The surface this binder covers on its target, a phasin from Alphaproteobacteria, is long, mostly helical and largely nonpolar, with polar side chains scattered along it. The binder is a 72-residue miniprotein that lays two helices against it. All structures and outcomes here are computed predictions, and none has been measured.

Target sequence: MATDKAPFEVPEQMRDFAEKSVDQARKAFDDFMSVTQKAISSAEESATAVQSGAADVQKKSLSFAEEHVDAAFKFAQSMVKAKDVEEMMRLQQDFLRGQMEALGEQARDLSDTAAKAAQEAGKAVKP

Starting binder: MREFLRAYLRFMRRLDRTDNRLRRRYRRDGDEEEIIVDWIKAVVENLEDLLDDAGDALDDLRRRLRRRRRSR

Backbone model:
């Protein structure tokens, strides 16, 4: 008799639904990002030097959020297509490790950007 | 944007909790098909929650920018 293990099969319809859900969510998020970027640019156009430095920090923060969400989408797409549990374990471990490292780097970058913005604001307030 | 960071850390924490729970279940019971299905569902749900929170953070930022224009 067949010594085959029971074939592992996740219903293809479920993978398709999950993949479409992730794709639709990505498109909605891209729209939110576009509107927010335009709002920041509009505020910066009329800003003083102090407000321009704040806009720089906001733009940097938004860019980092976009990078994180992009990474989360790519991770979700990979998990939806994973073939077995061991692949899922590897994908998630790699994702979490990479994101912890990225968060650390981003915290340092934002601190530097905020310090530079504060320094520029000090110049703008001089008597 | 502090709201976004909190949401992202929550997302990562929930993924880690899911990993721990499903890994233990897989070792105990071995039901690989059921584990994969449950894991995919959890990842999609966690992503949707993250995007809801990210959307809220972006809306809050836009509201703050609107207030600053009016106060001028």
């Amino acid at each position: 008799m067949a010594t085959d293990k029971a074939p592992f099969e996740v219903p293809e319809q479920m993978r398709d639904f999950a993949e479409k859900s992730v794709d639709q969510a990505r498109k909605a998020f891209d729209d939110f990002m576009s509107v927010t970027q335009k709002a920041i640019s509009s505020a910066e156009e009329s800003a003083t030097a102090v407000q321009s430095g704040a806009a720089d920090v906001q733009k940097k923060s938004l860019s980092f959020a976009e990078e994180h969400v992009d990474a989360a989408f790519k991770f979700a797409q990979s998990m939806v297509k994973a073939k077995d549990v061991e692949e899922m374990m590897r994908l998630q471990q790699d994702f979490l490790r990479g994101q912890m490292e990225a968060l650390g780097e981003q915290a340092r970058d934002l601190s530097d950007t905020a310090a530079k913005a504060a320094q520029e604001a000090g110049k703008a307030v001089k008597p | 944007m502090r709201e976004f960071l909190r949401a992202y850390l929550r997302f990562m924490r929930r993924l880690d909790r899911t990993d721990n729970r499903l890994r233990r279940r897989y070792r105990r019971d071995g039901d690989e098909e059921e584990i994969i299905v449950d894991w995919i569902k959890a990842v999609v749900e966690n992503l949707e929650d993250l995007l809801d929170d990210a959307g809220d953070a972006l809306d809050d930022l836009r509201r703050r920018l609107r207030r600053r224009r009016r106060s001028r």

Each trial makes substitutions in the parent, the best design so far, and is compared with it. Residues belong to the binder unless marked as the target's.

What does L47F+L58Q+R68M do to the starting design? It ranks worse. On the second helix, L58 lies against target F32, M33 and T36, whereas glutamine keeps only target F32, suggesting that a polar amide suits this greasy patch poorly. F47 meets the same partners as leucine, and a backbone hydrogen bond from M68 to target Q51 evidently does not compensate.

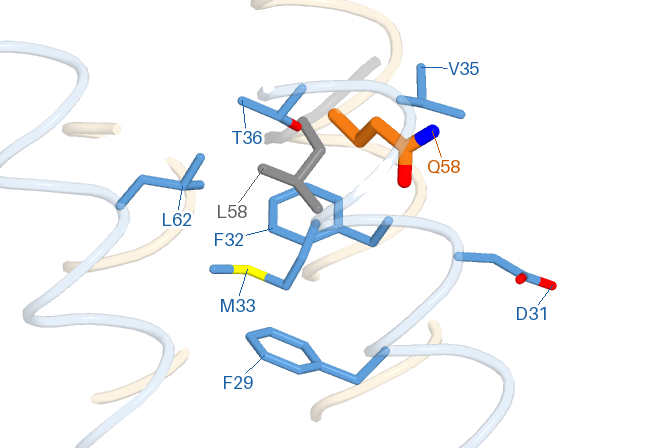
L58Q near target F32, M33 and T36, with the old side chain gray, the new one orange and target residues blue. Dashes in these pictures mark polar contacts in a single prediction; the description keeps to bonds found in a majority of the models.

How does M1W+V37G+R72T fare? The calculation strongly disfavors it. At the N-terminus, W1 adds target F64 and L110 to the contact with target S61. However, T72 gives up arginine's hydrogen bonds to target S46 and Q51, and G37 leaves target V10 and only grazes target M14. Glycine may also destabilize the second helix.

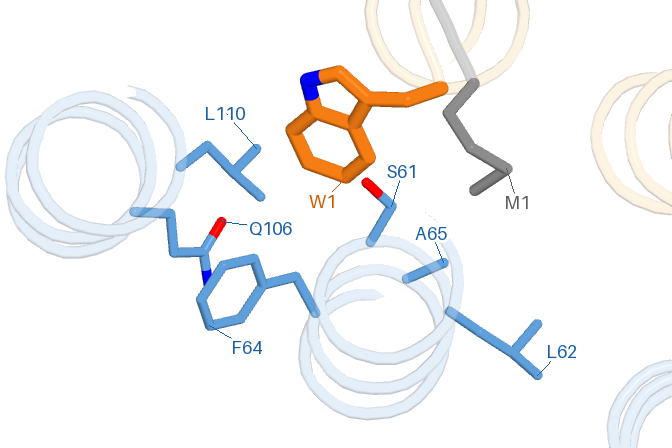
M1W beside target S61, F64 and L110.

What follows from Y8F+V37A+V43A? It is predicted to improve binding and becomes the parent. On the first helix, F8 loses tyrosine's hydrogen bonds to target H68 and Q99 but still touches both and gains target F95. A43 keeps target M79 while releasing target F75 and A76, and A37 touches target F8 and M14. Alanine favors helices more than valine does, and new contacts from I40 and V44 to target R15 and A18 hint at a closer fit.

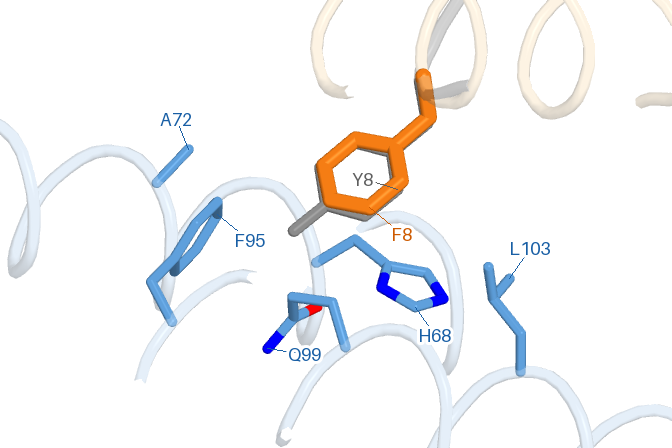
Y8F among target H68, F95 and Q99.

What is the effect of F8Y+Y26W+K41A? The ranking is essentially unchanged, so the parent stays. Y8 recovers its hydrogen bonds, W26 adds target M89 to target V85, and A41 largely withdraws from target M14. Either ring seems acceptable at position 8, although opposing effects could be cancelling.

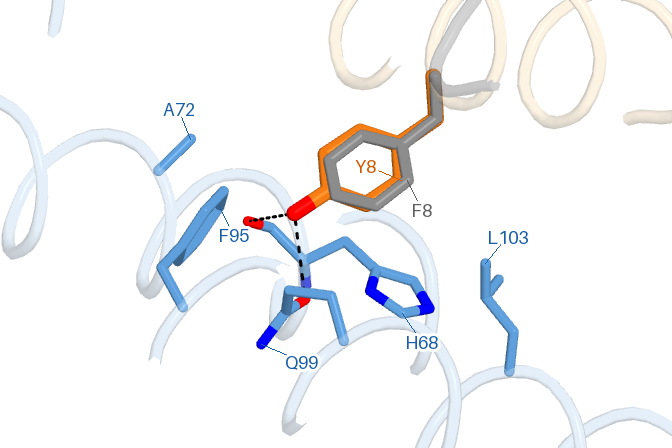
F8Y near target H68, F95 and Q99.

Where does F4I+L9F+E34Q rank? It ranks worse. Early in the first helix, F4 spans target A65, H68 and V69, while isoleucine reaches only target A65, probably because it lacks the ring's breadth. F9 gains a firmer contact with target L103, and Q34 loosens from target F8.

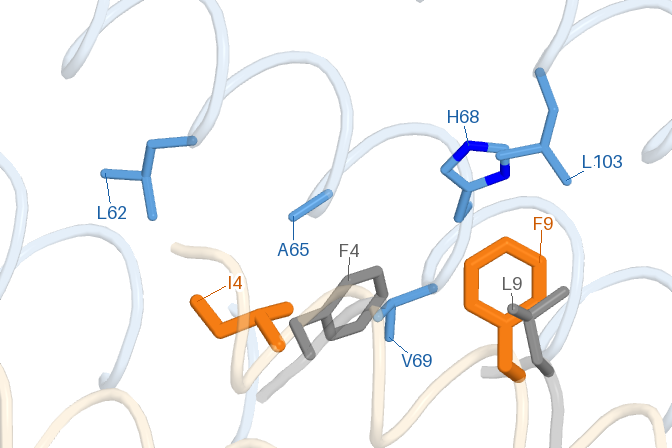
F4I and L9F near target A65, H68, V69 and L103.

What happens with F4G+D16K+E32W? The predicted effect is strongly negative, and the binder cannot be placed reliably. Glycine removes the ring at position 4, and tryptophan replaces a glutamate that hydrogen-bonds to the backbone of target V85. Either could matter more than D16, which only skims target Q92 and L96.

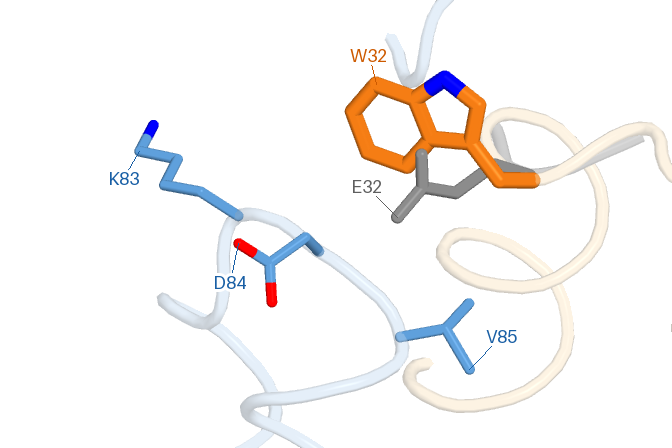
E32W, laid onto the parent's pose, beside target K83, D84 and V85.

How does M12Y+L58F+L65Y compare? It is predicted to weaken binding. Y12 extends methionine's contacts and hydrogen-bonds to target H68 and Q99, but nearby F4 loses target H68 and V69. F58 retains only target F32, and Y65 abandons target A39 and I40. The larger rings may push neighboring parts of the interface apart.

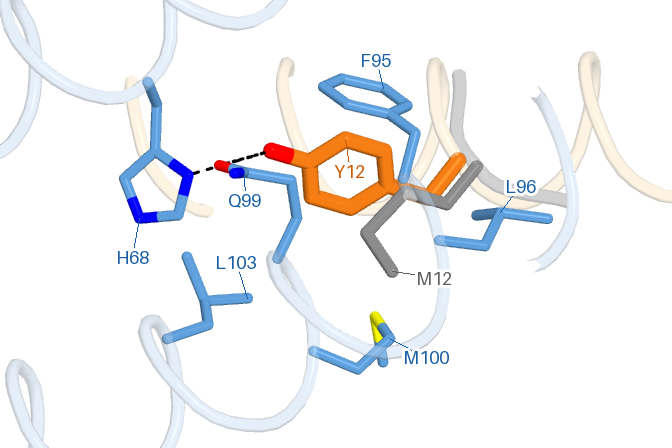
M12Y among target H68, F95, L96, Q99, M100 and L103.

What does the calculation make of F8Y+L51F+L58F? It disfavors the combination. F51 exchanges target F29 for target V69, and F58 trades target T36 for target L62 and A65, while A54 between them loses target F29. Since Y8 appeared in a neutral trial, crowding by the new rings is the likelier cause.

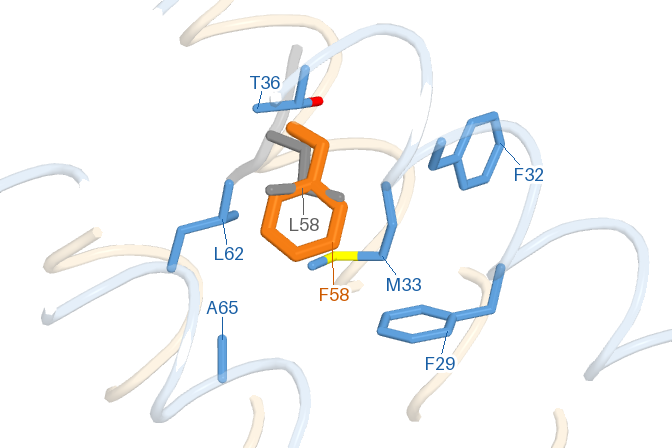
L58F among target F29, F32, M33, T36, L62 and A65.

What comes of W39F+K41A+L51V? The calculation favors it, and it becomes the parent. On the second helix, F39 keeps target M79 and M88 but loses target M89 and tryptophan's hydrogen bond to target Q92. V51 keeps target F29 and F73 while releasing target A25, and A41 leaves target M14. I40 gains target M88. Smaller side chains may seat the helix better, though these mostly lost contacts do not explain the gain.

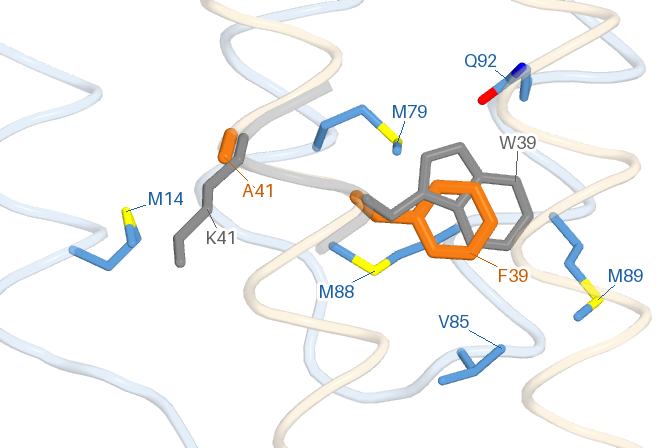
W39F and K41A near target M14, M79, M88, M89 and Q92.

What does M1V+D16L+F39S do? It ranks far worse. Serine holds target M88 but loses target M79, and V1 loses target L62, while L16 settles against target L96. With tryptophan and phenylalanine both accommodated at position 39, a small polar residue probably leaves too much of the methionine patch uncovered.

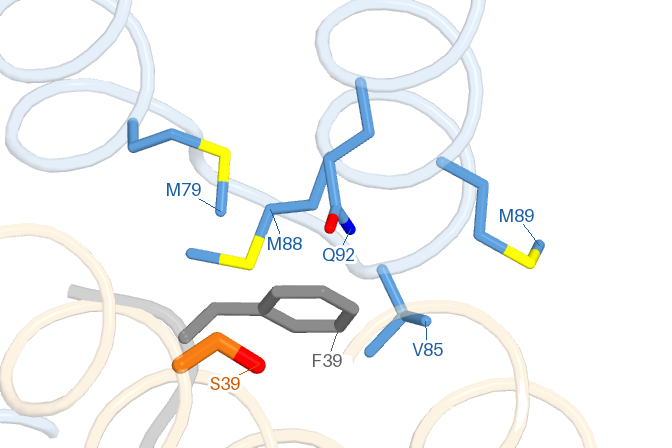
F39S beside target M79 and M88.

How is F8G+I35E+A54L judged? It is strongly disfavored, and no dependable binding geometry emerges. Glycine strips away the ring against target H68 and Q99, glutamate puts a charge where I35 meets target V85, and leucine adds bulk where A54 faces target F29. Each is a plausible liability.

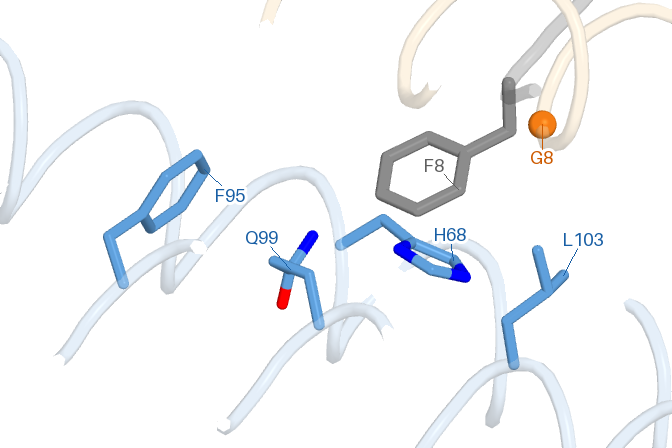
F8G near target H68, F95 and Q99.

What is predicted for F4E+L50D+V51H? Binding is expected to be greatly impaired, with the binder's placement uncertain. In the parent, F4 and, more lightly, L50 touch target V69, while V51 meets target F29 and F73. Burying acids and a polar ring there would likely cost hydration with little in return.

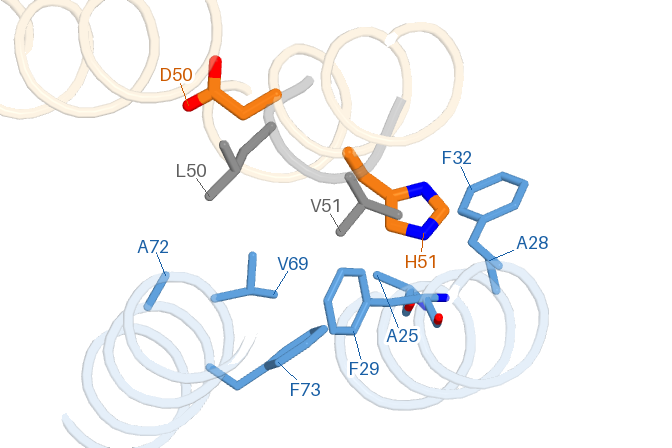
V51H and L50D, laid onto the parent's pose, near target F29, V69, A72 and F73.

Where does D19E+I40R+L47M leave the design? It ranks worse. R40 hydrogen-bonds to the backbone of target V80 and A82, but loses isoleucine's contacts with target M14 and M88 and brings a positive charge near target R15. That exchange may outweigh E19's new hydrogen bond to target Q92. M47 shifts from target V22 to target A76.

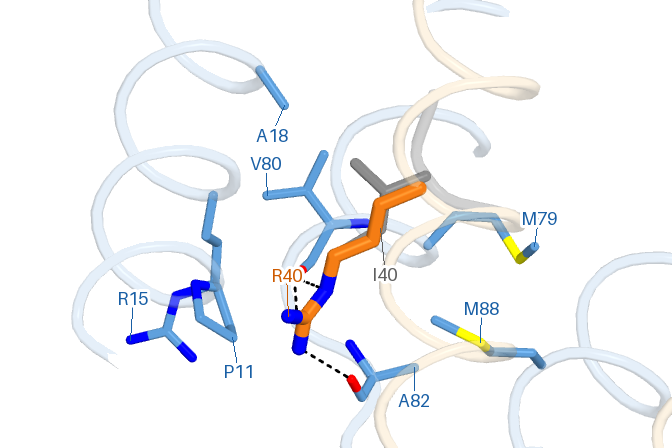
I40R near target R15, V80, A82 and M88.

How does the calculation treat F8L+E32F+I36L? The predicted effect is strongly negative, with no trustworthy arrangement of the complex. Position 8 loses its aromatic ring, position 32 loses the carboxylate near the backbone of target V85, and position 36 changes shape against target D84 and M88. Their separate effects cannot be resolved.

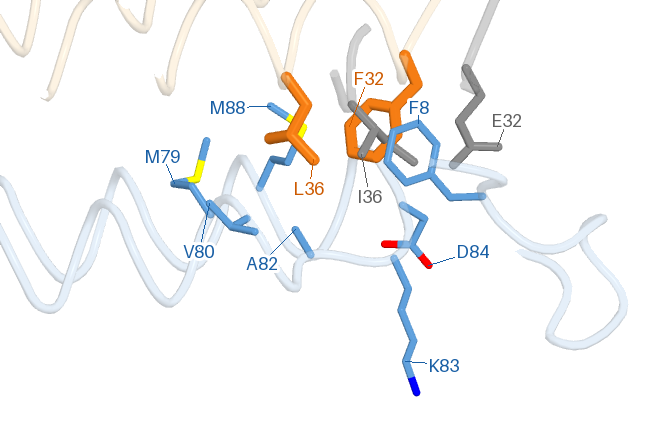
I36L and E32F near target F8, D84 and M88.

What results from E32T+L58Y+R68D? It is predicted to impair binding. Threonine removes the likely repulsion from target D84, but also loses the hydrogen bond to target V85. Y58 spreads onto target F29, M33 and L62, while V51 loses target F29, so the ring may displace useful packing. D68 gives up only a faint contact with target Q58.

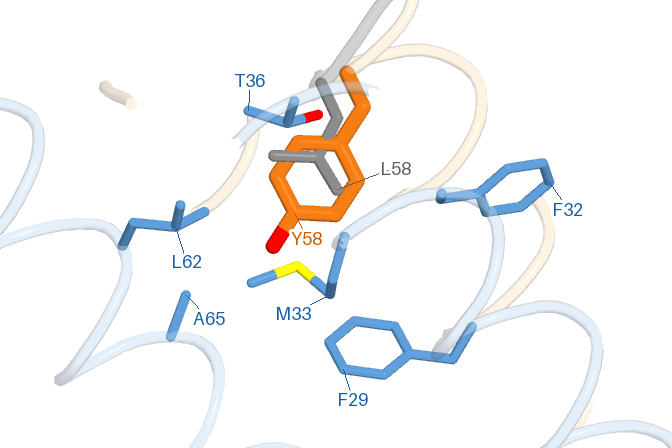
L58Y among target F29, F32, M33, T36 and L62.

How does Y26F+I40F+R69S turn out? It ranks far worse. F26 still meets target V85, and S69 loses only a slight contact with target S42. F40 loses target M88, while farther along the helix A43 leaves target M79, V51 leaves target F29, and R62 loses its hydrogen bond to target T36. The bulkier ring may lever the helix out of place.

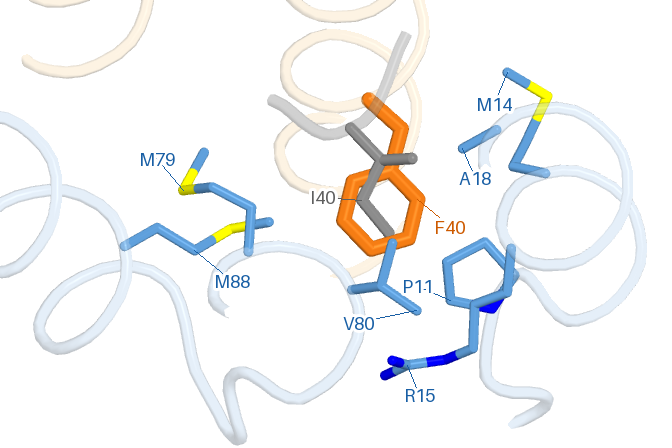
I40F among target M14, R15, V80 and M88.

What does E32I+E33V+V44M bring? The calculation strongly disfavors it and finds no reliable placement. The parent's glutamates at the start of the second helix meet target V85 and the loop at target F8 and E9, and branched nonpolar side chains cannot offer the same polar interactions. Methionine may also be too long where V44 faces target A18.

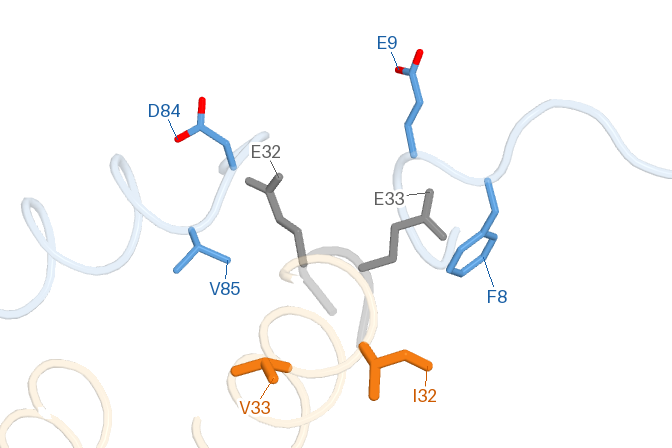
E32I and E33V, laid onto the parent's pose, near target F8, E9, D84 and V85.

What is the outcome of F4V+F8I+L61F? It is predicted to weaken binding. V4 keeps only target A65, much as isoleucine did, and I8 keeps target H68 but loses target Q99. F61 engages target T36, I40 and Q58 more firmly than leucine, apparently too little to offset the missing rings on the first helix.

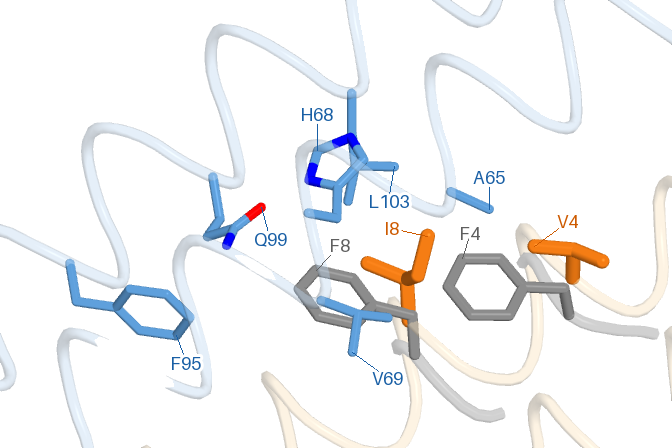
F8I and F4V near target A65, H68, V69 and Q99.

How does E33W+I35W+V51E rank? It ranks far worse, and the binding geometry is uncertain. Glutamate introduces a charge where valine meets target F29 and F73, which is probably costly. The tryptophans add bulk where E33 meets target F8 and E9 and where I35 meets target V85, and may share the blame.

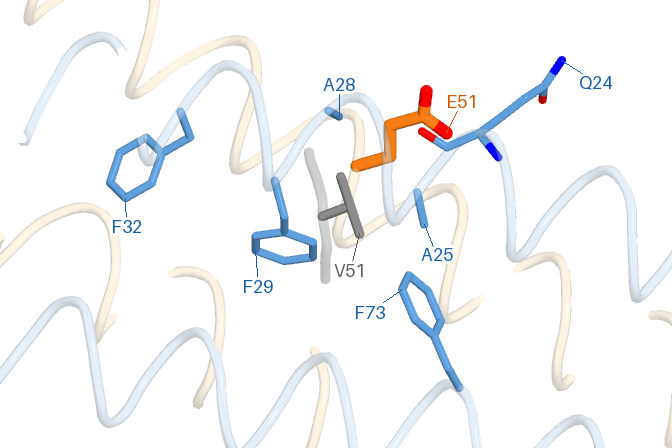
V51E near target A25, F29, F32 and F73.

The best design overall carries Y8F+V37A+W39F+K41A+V43A+L51V. It ranks better than the start, and its interface is predicted with confidence.

Final binder: MREFLRAFLRFMRRLDRTDNRLRRRYRRDGDEEEIIADFIAAAVENLEDLVDDAGDALDDLRRRLRRRRRSR

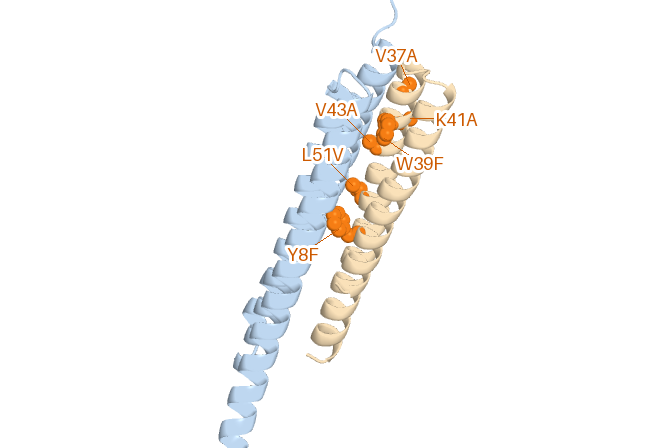
The final complex, with the target pale blue, the binder pale orange and the side chains that differ from the start as orange spheres.

The predictions favor a continuous nonpolar face with side chains of well-matched size, although no trial isolates a single substitution. On the first helix, they favor aromatic rings at position 4, over target A65, H68 and V69, and at position 8, beside target H68 and Q99. F11, M12 and L15 continue that face across target F95 and L96, though F11 and L15 are never varied.

On the second helix, the favored pattern is an aromatic at 39 against target M79 and M88, isoleucine at 40, small residues at 37 and 43, and aliphatic side chains at 47, 51 and 58 along target F73, F29 and F32. E32 appears worth keeping for its hydrogen bond to target V85, despite the nearby charge of target D84.

The calculations argue against glycine within the helices, polar or charged residues on the nonpolar face, and bulky rings at 40, 51 or 58. Extra contacts at one position often accompany losses elsewhere, so the predictions favor side chains that let both helices stay seated along their length.